# Shaping an antibody against the ribonuclease VapC

Our target was VapC, a ribonuclease from Actinomycetes. The site we will be looking at combined helical surfaces with a short, acidic loop, and the binder was an antibody Fv.

The target sequence: MTLAVVDASVLAAFYAVDDSRRARIAERLSIGDTLFAPAHLDVEIVSALRGMALGIPELDRIVPEALAHLARFPIRRMPLSPLLNRAWELRDNLTVYDAAYVALAERLNAVLVTCDAKLANASGPECTFEQIA

The starting antibody: VH: QVQLKESGPDLVQPSQTLSLTCTVSGFSLTNYQVHWVRQPPGKGLEWVGTLWGDGSTNYNSALKSRLSISRDTSKNQVFLKLSSLETEDTAMYYCTRAWRLKPIPGFFDYWGQGTSVTVSS VL: DIQMTQTTSSLSASLGDRVTFSCRASQDISKGLNWYQQKPDGTVKLLIFYADVLRSGVPSRFSGSGSGTDYSLTIANLEQEDFATYFCQQKDPYTSTFGSGTKLEIK

Co-folded model of the target and the binder:
Amino acid sequence: MTLAVVDASVLAAFYAVDDSRRARIAERLSIGDTLFAPAHLDVEIVSALRGMALGIPELDRIVPEALAHLARFPIRRMPLSPLLNRAWELRDNLTVYDAAYVALAERLNAVLVTCDAKLANASGPECTFEQIA
Amino acid sequence: QVQLKESGPDLVQPSQTLSLTCTVSGFSLTNYQVHWVRQPPGKGLEWVGTLWGDGSTNYNSALKSRLSISRDTSKNQVFLKLSSLETEDTAMYYCTRAWRLKPIPGFFDYWGQGTSVTVSS
Amino acid sequence: DIQMTQTTSSLSASLGDRVTFSCRASQDISKGLNWYQQKPDGTVKLLIFYADVLRSGVPSRFSGSGSGTDYSLTIANLEQEDFATYFCQQKDPYTSTFGSGTKLEIK
Repeated sequence: MTLAVVDASVLAAFYAVDDSRRARIAERLSIGDTLFAPAHLDVEIVSALRGMALGIPELDRIVPEALAHLARFPIRRMPLSPLLNRAWELRDNLTVYDAAYVALAERLNAVLVTCDAKLANASGPECTFEQIA
Repeated sequence: QVQLKESGPDLVQPSQTLSLTCTVSGFSLTNYQVHWVRQPPGKGLEWVGTLWGDGSTNYNSALKSRLSISRDTSKNQVFLKLSSLETEDTAMYYCTRAWRLKPIPGFFDYWGQGTSVTVSS
Repeated sequence: DIQMTQTTSSLSASLGDRVTFSCRASQDISKGLNWYQQKPDGTVKLLIFYADVLRSGVPSRFSGSGSGTDYSLTIANLEQEDFATYFCQQKDPYTSTFGSGTKLEIK
């Protein structure tokens, strides 16, 4: 049992991606690690669901159920303000949004779990990545 | 506008292989599931199998040994092949679209009109 | 395997009536229950998903209810177009099971 930071790509795929990664993601999230994310995770997921709703009218009626599930999901949301200096240091290599995940993973000495190969291969981070392909 | 349309032979013989095509429009096969559902005469609906957005499949266990579902994304087509046909395979065959958002279970939101298949010697 | 039971094979009713269809699951399905209408010509349409959420474009005279193992579909103020067969469905990520259907016939 270890510490893990999960990013928005993992959670978005957990909720809505209809592909083979869904089983691997569900398994990875259930192995008993303590899960963390920066607090902006939740807004990123809402934004992803909004993008999907443009093509699926029924989503307007069921997104609240998914958001309630997300709010209760056993992932610890961490404040952004302690992460700002490290996110600034990474600004030339990463978006600030991604850098917050990296800063948290470094601070916690945790693996950063992501579906995003570009993030997993970036230079600058000092944390270990676990990519779900 | 989302549409699905089934096509294929209406009469086939036992022991042959049924080949059906579902032609879709108004959505991408890579973003949605497509399912096959059949209804024998005078009976209820029976789920046959699923094609997922990544091309993987899942089949009704009773049909699995004879069933193959595939696609051609460039032509917007999903295919059903059912081998070693028996008269009990006589049914209306539908293709239908599904998707889901956790924790809500999925549902079949758009259906084709169905195509009638008779298996008779 | 989850079994879906619709014990009534047919119902008779008049225009303007209120009718209720019943569906029972062999185990708790946590509102994972959908309702479909099949017209005599074979056309199938989704009416209600997640037990009680009305599909966009379906008339408000249709409603769903239930939880656990017992679910219902209600049509208020029946219209000519409502005489059809109604199926319930349990769906999980990997499989799907339908009830046997209830045909609504004009009295």

I will mark heavy-chain residues H: and light-chain residues L:, numbered sequentially along each chain; residues without a prefix belong to the target. Every structure and outcome here came from computer prediction, and none was measured. A script chose the changes, applying each step to the best design so far, which I will call the working design.

## The heavy-chain loops

The first step combined H:Y32S and H:Q33G in CDR-H1 with H:K102F and H:D109F in CDR-H3. The starting antibody had no reliable placement, so the old residues had no contacts to describe. The variant was predicted to bind far more strongly and became the working design.

H:F102 lay against F14, Y15 and H69, with a backbone-to-backbone hydrogen bond to Y15. H:F109 met I56, H:G33 grazed D18, and H:S32 made no lasting contact. Trading two charges for rings plausibly suited these aromatic and greasy patches, though all four changes shared the credit.

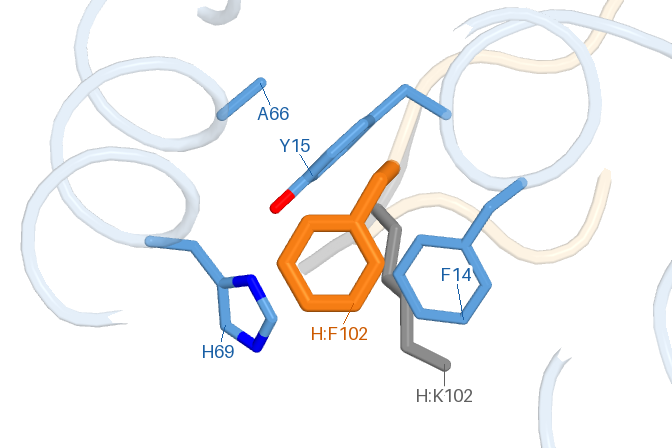
H:K102F beside F14, Y15, A66 and H69, with the old side chain gray, the new one orange and target residues blue. Dashes in these pictures mark polar contacts in a single prediction; the text follows the consensus of the predictions, so the two can differ.

Next came H:W52H in CDR-H2, where tryptophan had covered D18, D19 and S20. In silico, it looked like a wash, and we left it behind. Histidine kept only D19, while H:D54 picked up R21 and H:F102 lost F14. The large ring seemed dispensable.

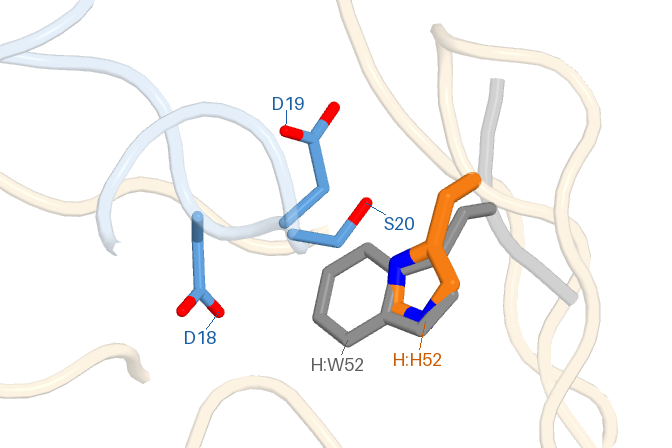
H:W52H with target residues D18, D19 and S20.

Step three brought H:G33S, H:D54S, H:F102I and L:S56R. Glycine had brushed D18, aspartate had hydrogen-bonded to S20, phenylalanine had held F14, Y15 and H69, and serine's backbone had bonded to E58. The set was expected to weaken the complex greatly and was dropped. No dependable pose remained. Losing the ring may have mattered, but the other changes could also have been responsible.

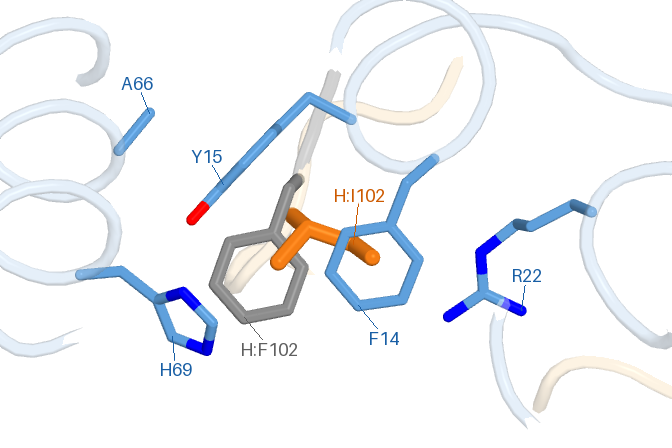
H:F102I with F14, Y15, R22, A66 and H69.

## The light-chain side

Step four was L:Y94N in CDR-L3. Tyrosine had rested on S20 and A23 and hydrogen-bonded to the A23 backbone. The modelled interaction came out neither stronger nor weaker, so tyrosine stayed. Asparagine merely skimmed S20, suggesting those contacts contributed little.

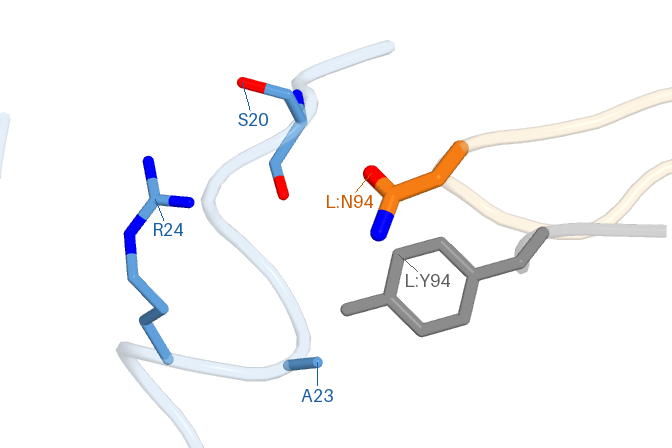
L:Y94N near S20, A23 and R24.

Then came L:F49Y, at a framework phenylalanine that sat against E58 and L59. This variant was computed to be a far weaker binder and was discarded. It had no convincing placement, so I can only infer that the added hydroxyl crowded a close fit or was buried without a partner.

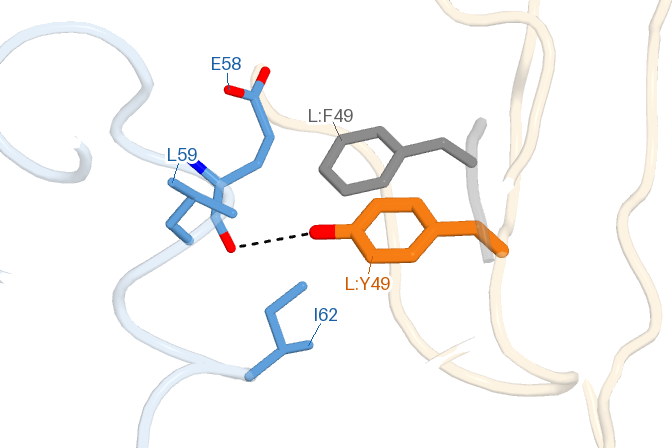
L:F49Y beside E58, L59 and I62.

Step six joined L:Y50W and L:D52T in CDR-L2 with L:Y94F. L:Y50 had just reached I62 and E65, L:D52 had no stable partner, and L:Y94 had met S20 and A23. Predicted affinity stayed about as it was, and nothing was kept. Tryptophan pressed more fully on I62 and E65, threonine remained unengaged, and phenylalanine retained only A23. Small gains and losses may have cancelled.

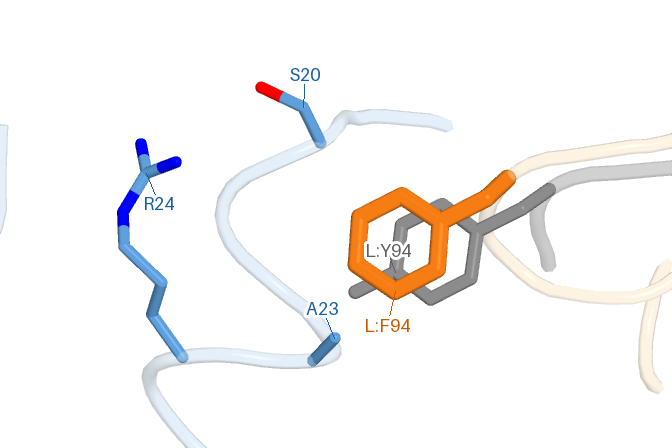
L:Y94F near S20, A23 and R24.

Step seven, L:Y94K, again replaced the tyrosine touching S20 and A23. The variant was predicted to bind about as strongly as the working design, which stood. Lysine brought its positive charge close to R24 at no evident cost, so this position was probably peripheral.

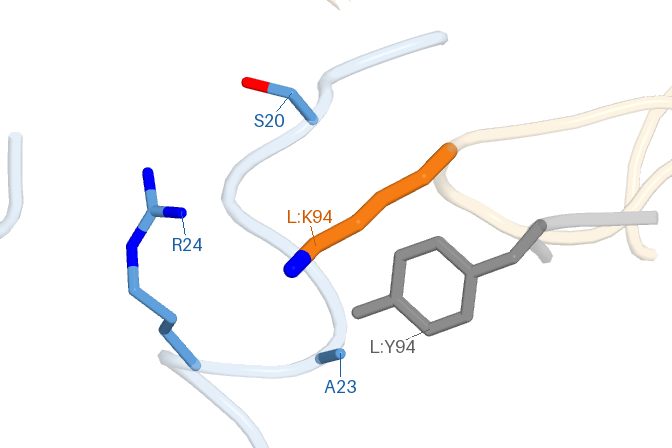
L:Y94K with S20, A23 and R24.

## CDR-H3 and its neighbours

Step eight combined H:A98K, H:I104Y, L:L54T and L:P93I. H:I104 had leaned on I62, while H:A98, L:L54 and L:P93 had lightly touched D18, E58 and R22, respectively. In silico, this looked like a downgrade, and it was set aside.

Yet lysine formed a salt bridge with D18, and tyrosine covered I62 and hydrogen-bonded to E65. Threonine still grazed E58, and isoleucine found no steady partner. Elsewhere, H:D54 neared the like-charged D19, H:H35 lost its bond to D18, and packing shifted. Perhaps accommodating the larger side chains cost more than their new bonds returned.

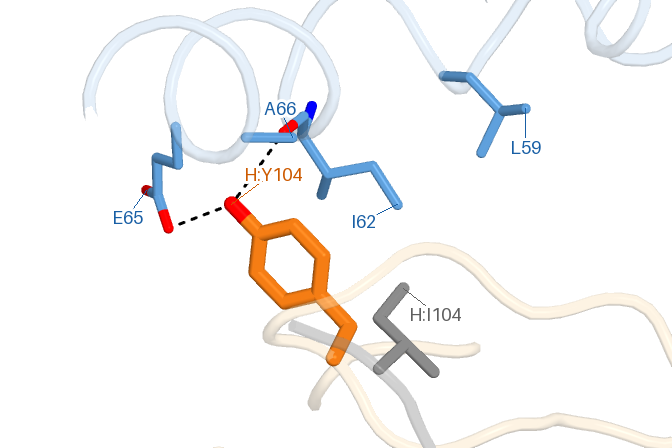
H:I104Y beside L59, I62, E65 and A66.

Step nine made H:F102N, H:F109D and L:V53I. The first phenylalanine had engaged F14, Y15 and H69, the second I56, and the valine E58 and I62. These changes were expected to weaken the complex severely and were not kept. The pose became uncertain. Putting polar groups where two rings had packed was a likely cause, although no change was isolated.

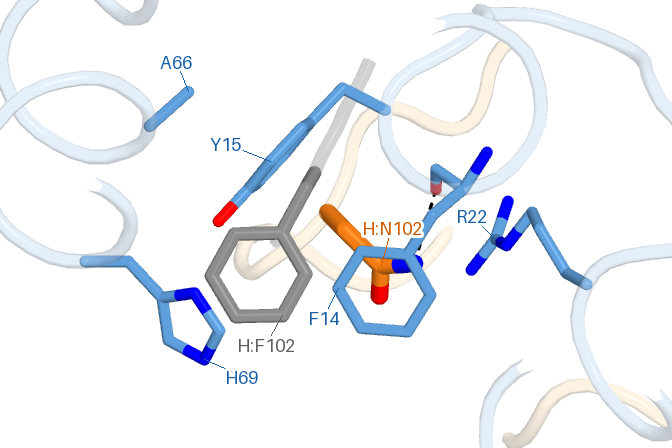
H:F102N with F14, Y15, R22, A66 and H69.

Step ten was H:W99I, where tryptophan had lain against M52 and I56. The modelled interaction became much stronger, and this became the working design. Isoleucine kept only I56, and H:R100 lost a hydrogen bond to the Y15 backbone, but H:L101 now reached L49. My reading is that the smaller side chain let the loop settle better against the hydrophobic surface.

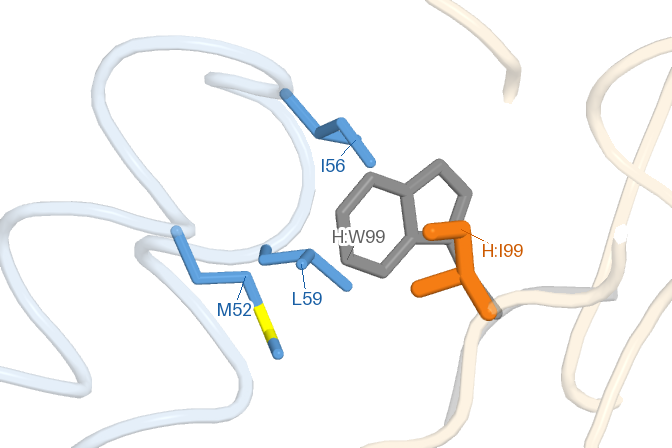
H:W99I beside M52, I56 and L59.

Step eleven tried H:R100H, H:F102Y, H:P103W and L:D52G. Arginine had bonded to the F14 backbone and touched V17, D18 and the like-charged R22. Phenylalanine had met Y15, A66 and H69, proline had rested on E65, and aspartate had by now formed a salt bridge with R61. The variant was computed to be a much weaker binder and was rejected. No trustworthy pose emerged. Remodelling three nearby loop positions may have spoiled the fit, and the lost salt bridge could have contributed.

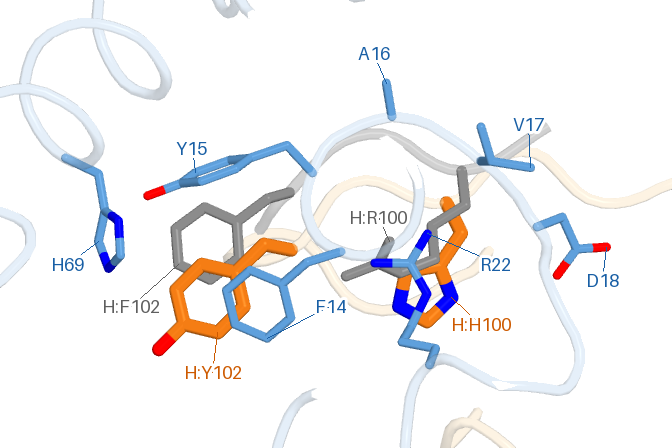
H:R100H and H:F102Y with F14, Y15, V17, D18, R22 and H69.

Step twelve combined H:W52L, H:R100K and H:I104V. Tryptophan had spanned D18 to S20, arginine had contacted F14, V17, D18 and R22, and isoleucine had touched I62. Predicted affinity improved, and all three were carried forward.

Leucine touched only D19. Lysine bonded to the V17 backbone and lay against D18, still near R22, while valine met I62 and E65. H:D54 gained hydrogen bonds involving D19 and S20, although a few contacts elsewhere disappeared. Slimmer side chains may have allowed a closer approach.

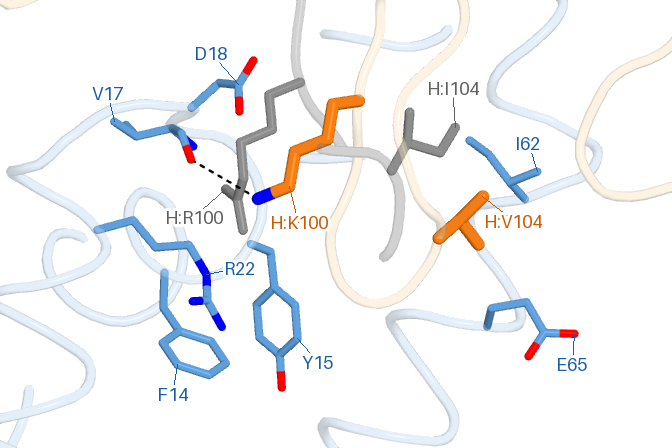
H:R100K and H:I104V with F14, Y15, V17, D18, R22, I62 and E65.

Step thirteen made H:D54K, H:F102V, H:V104F and L:F49A. Aspartate had bonded to D19 and S20, and H:F102 had contacted F14, Y15, R22 and H69. Valine had met I62 and E65, and L:F49 had met E58 and I62. This variant was predicted to bind far more weakly and was abandoned. It had no reliable placement. Removing two rings and adding bulk beside I62 could have disrupted packing, but I cannot apportion the blame.

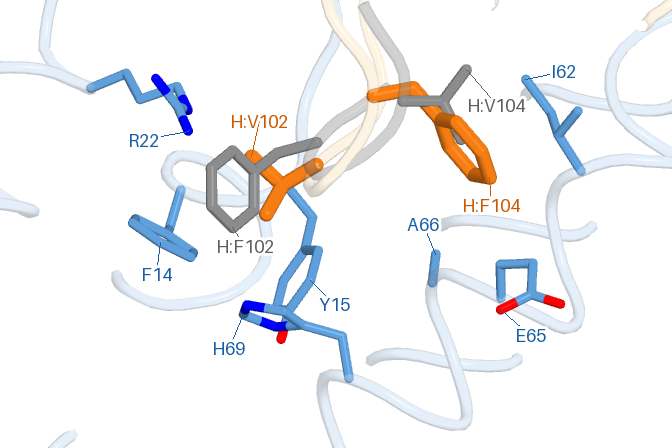
H:F102V and H:V104F with F14, Y15, R22, I62, E65, A66 and H69.

## The acidic loop and the helical face

Step fourteen, H:L52W, restored tryptophan where leucine had touched D19. In silico, binding looked essentially unchanged, so leucine stayed. Tryptophan added D18, while H:D54 lost its bond to the S20 backbone. This suggested that step twelve's gain came mainly from H:R100K, H:I104V or both.

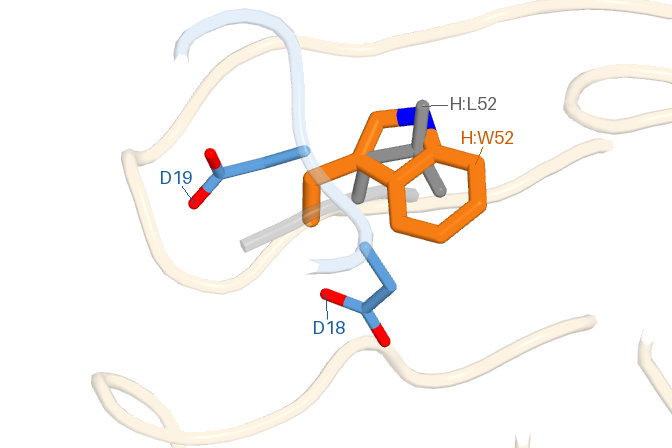
H:L52W beside D18 and D19.

Step fifteen combined H:L52W, H:L101I and L:S56Q. H:L52 had touched D19, H:L101 had nestled among Y15, A16, L49, I62, V63 and A66, and serine's backbone had bonded to E58. The complex was expected to be about as strong as before, and the working design stood.

Tryptophan covered D18 to S20, and isoleucine shifted to M52, L59 and I62. Glutamine kept the E58 bond, which needed only the backbone, and added P57. H:G33 and H:H35 bonded to D18, while H:D54 traded several loop contacts for a salt bridge with R24. The rearrangements apparently balanced out.

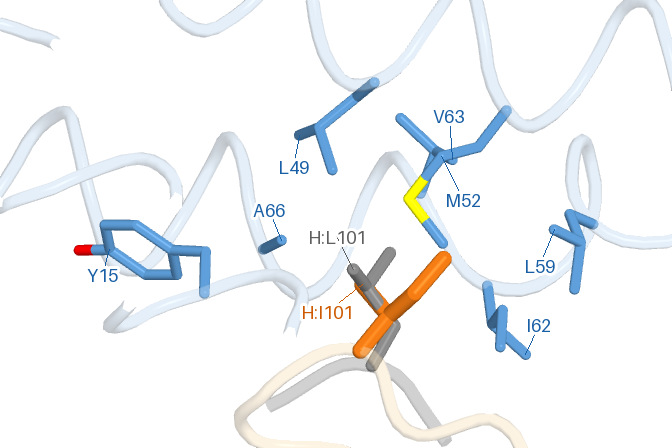
H:L101I with Y15, L49, M52, L59, I62, V63 and A66.

Step sixteen was H:L101Y alone, replacing the leucine surrounded by Y15, A16, L49, I62, V63 and A66. The modelled interaction became far weaker, and leucine stayed. No credible pose remained. This pocket had accommodated isoleucine, so tyrosine was probably too long or too polar for it.

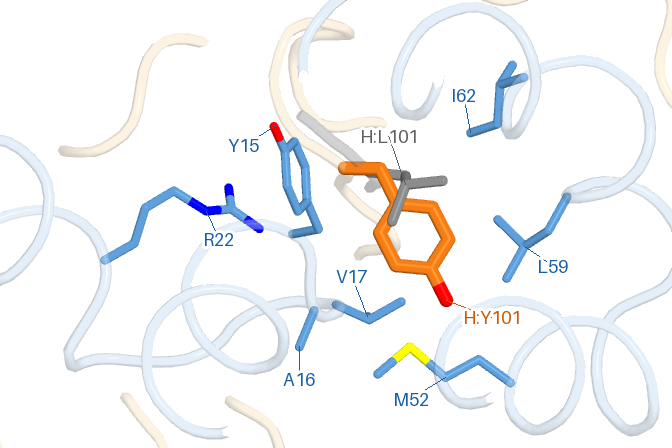
H:L101Y with Y15, A16, V17, R22, M52, L59 and I62.

## What the target wanted

The best design came from step twelve, with a confidently modelled interface and far stronger predicted binding than the start. It carried H:Y32S, H:Q33G, H:W52L, H:W99I, H:R100K, H:K102F, H:I104V and H:D109F.

Its sequence: VH: QVQLKESGPDLVQPSQTLSLTCTVSGFSLTNSGVHWVRQPPGKGLEWVGTLLGDGSTNYNSALKSRLSISRDTSKNQVFLKLSSLETEDTAMYYCTRAIKLFPVPGFFFYWGQGTSVTVSS VL: DIQMTQTTSSLSASLGDRVTFSCRASQDISKGLNWYQQKPDGTVKLLIFYADVLRSGVPSRFSGSGSGTDYSLTIANLEQEDFATYFCQQKDPYTSTFGSGTKLEIK

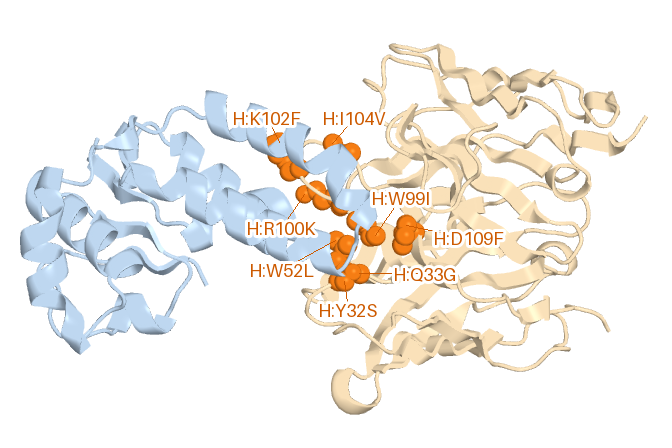
The whole final complex, with the target pale blue, the binder pale orange and side chains that differ from the start as orange spheres.

The predictions favored an interface carried by CDR-H3: compact aliphatic side chains at H:99, against I56 and L59, and at H:101, in the pocket around L49 and I62. They also favored phenylalanine at H:102 against F14, Y15 and H69, lysine at H:100 beside D18, and valine at H:104, though these were only ever changed in groups.

Around that core, H:D54 hydrogen-bonded to the acidic loop, while H:F109 and L:F49 packed on E58. H:52 and L:94 tolerated varied side chains. The clearest things to avoid, according to the predictions, were tryptophan at H:99 and tyrosine at H:101 or L:49. On this surface, fit appeared to matter more than size or extra polar bonds.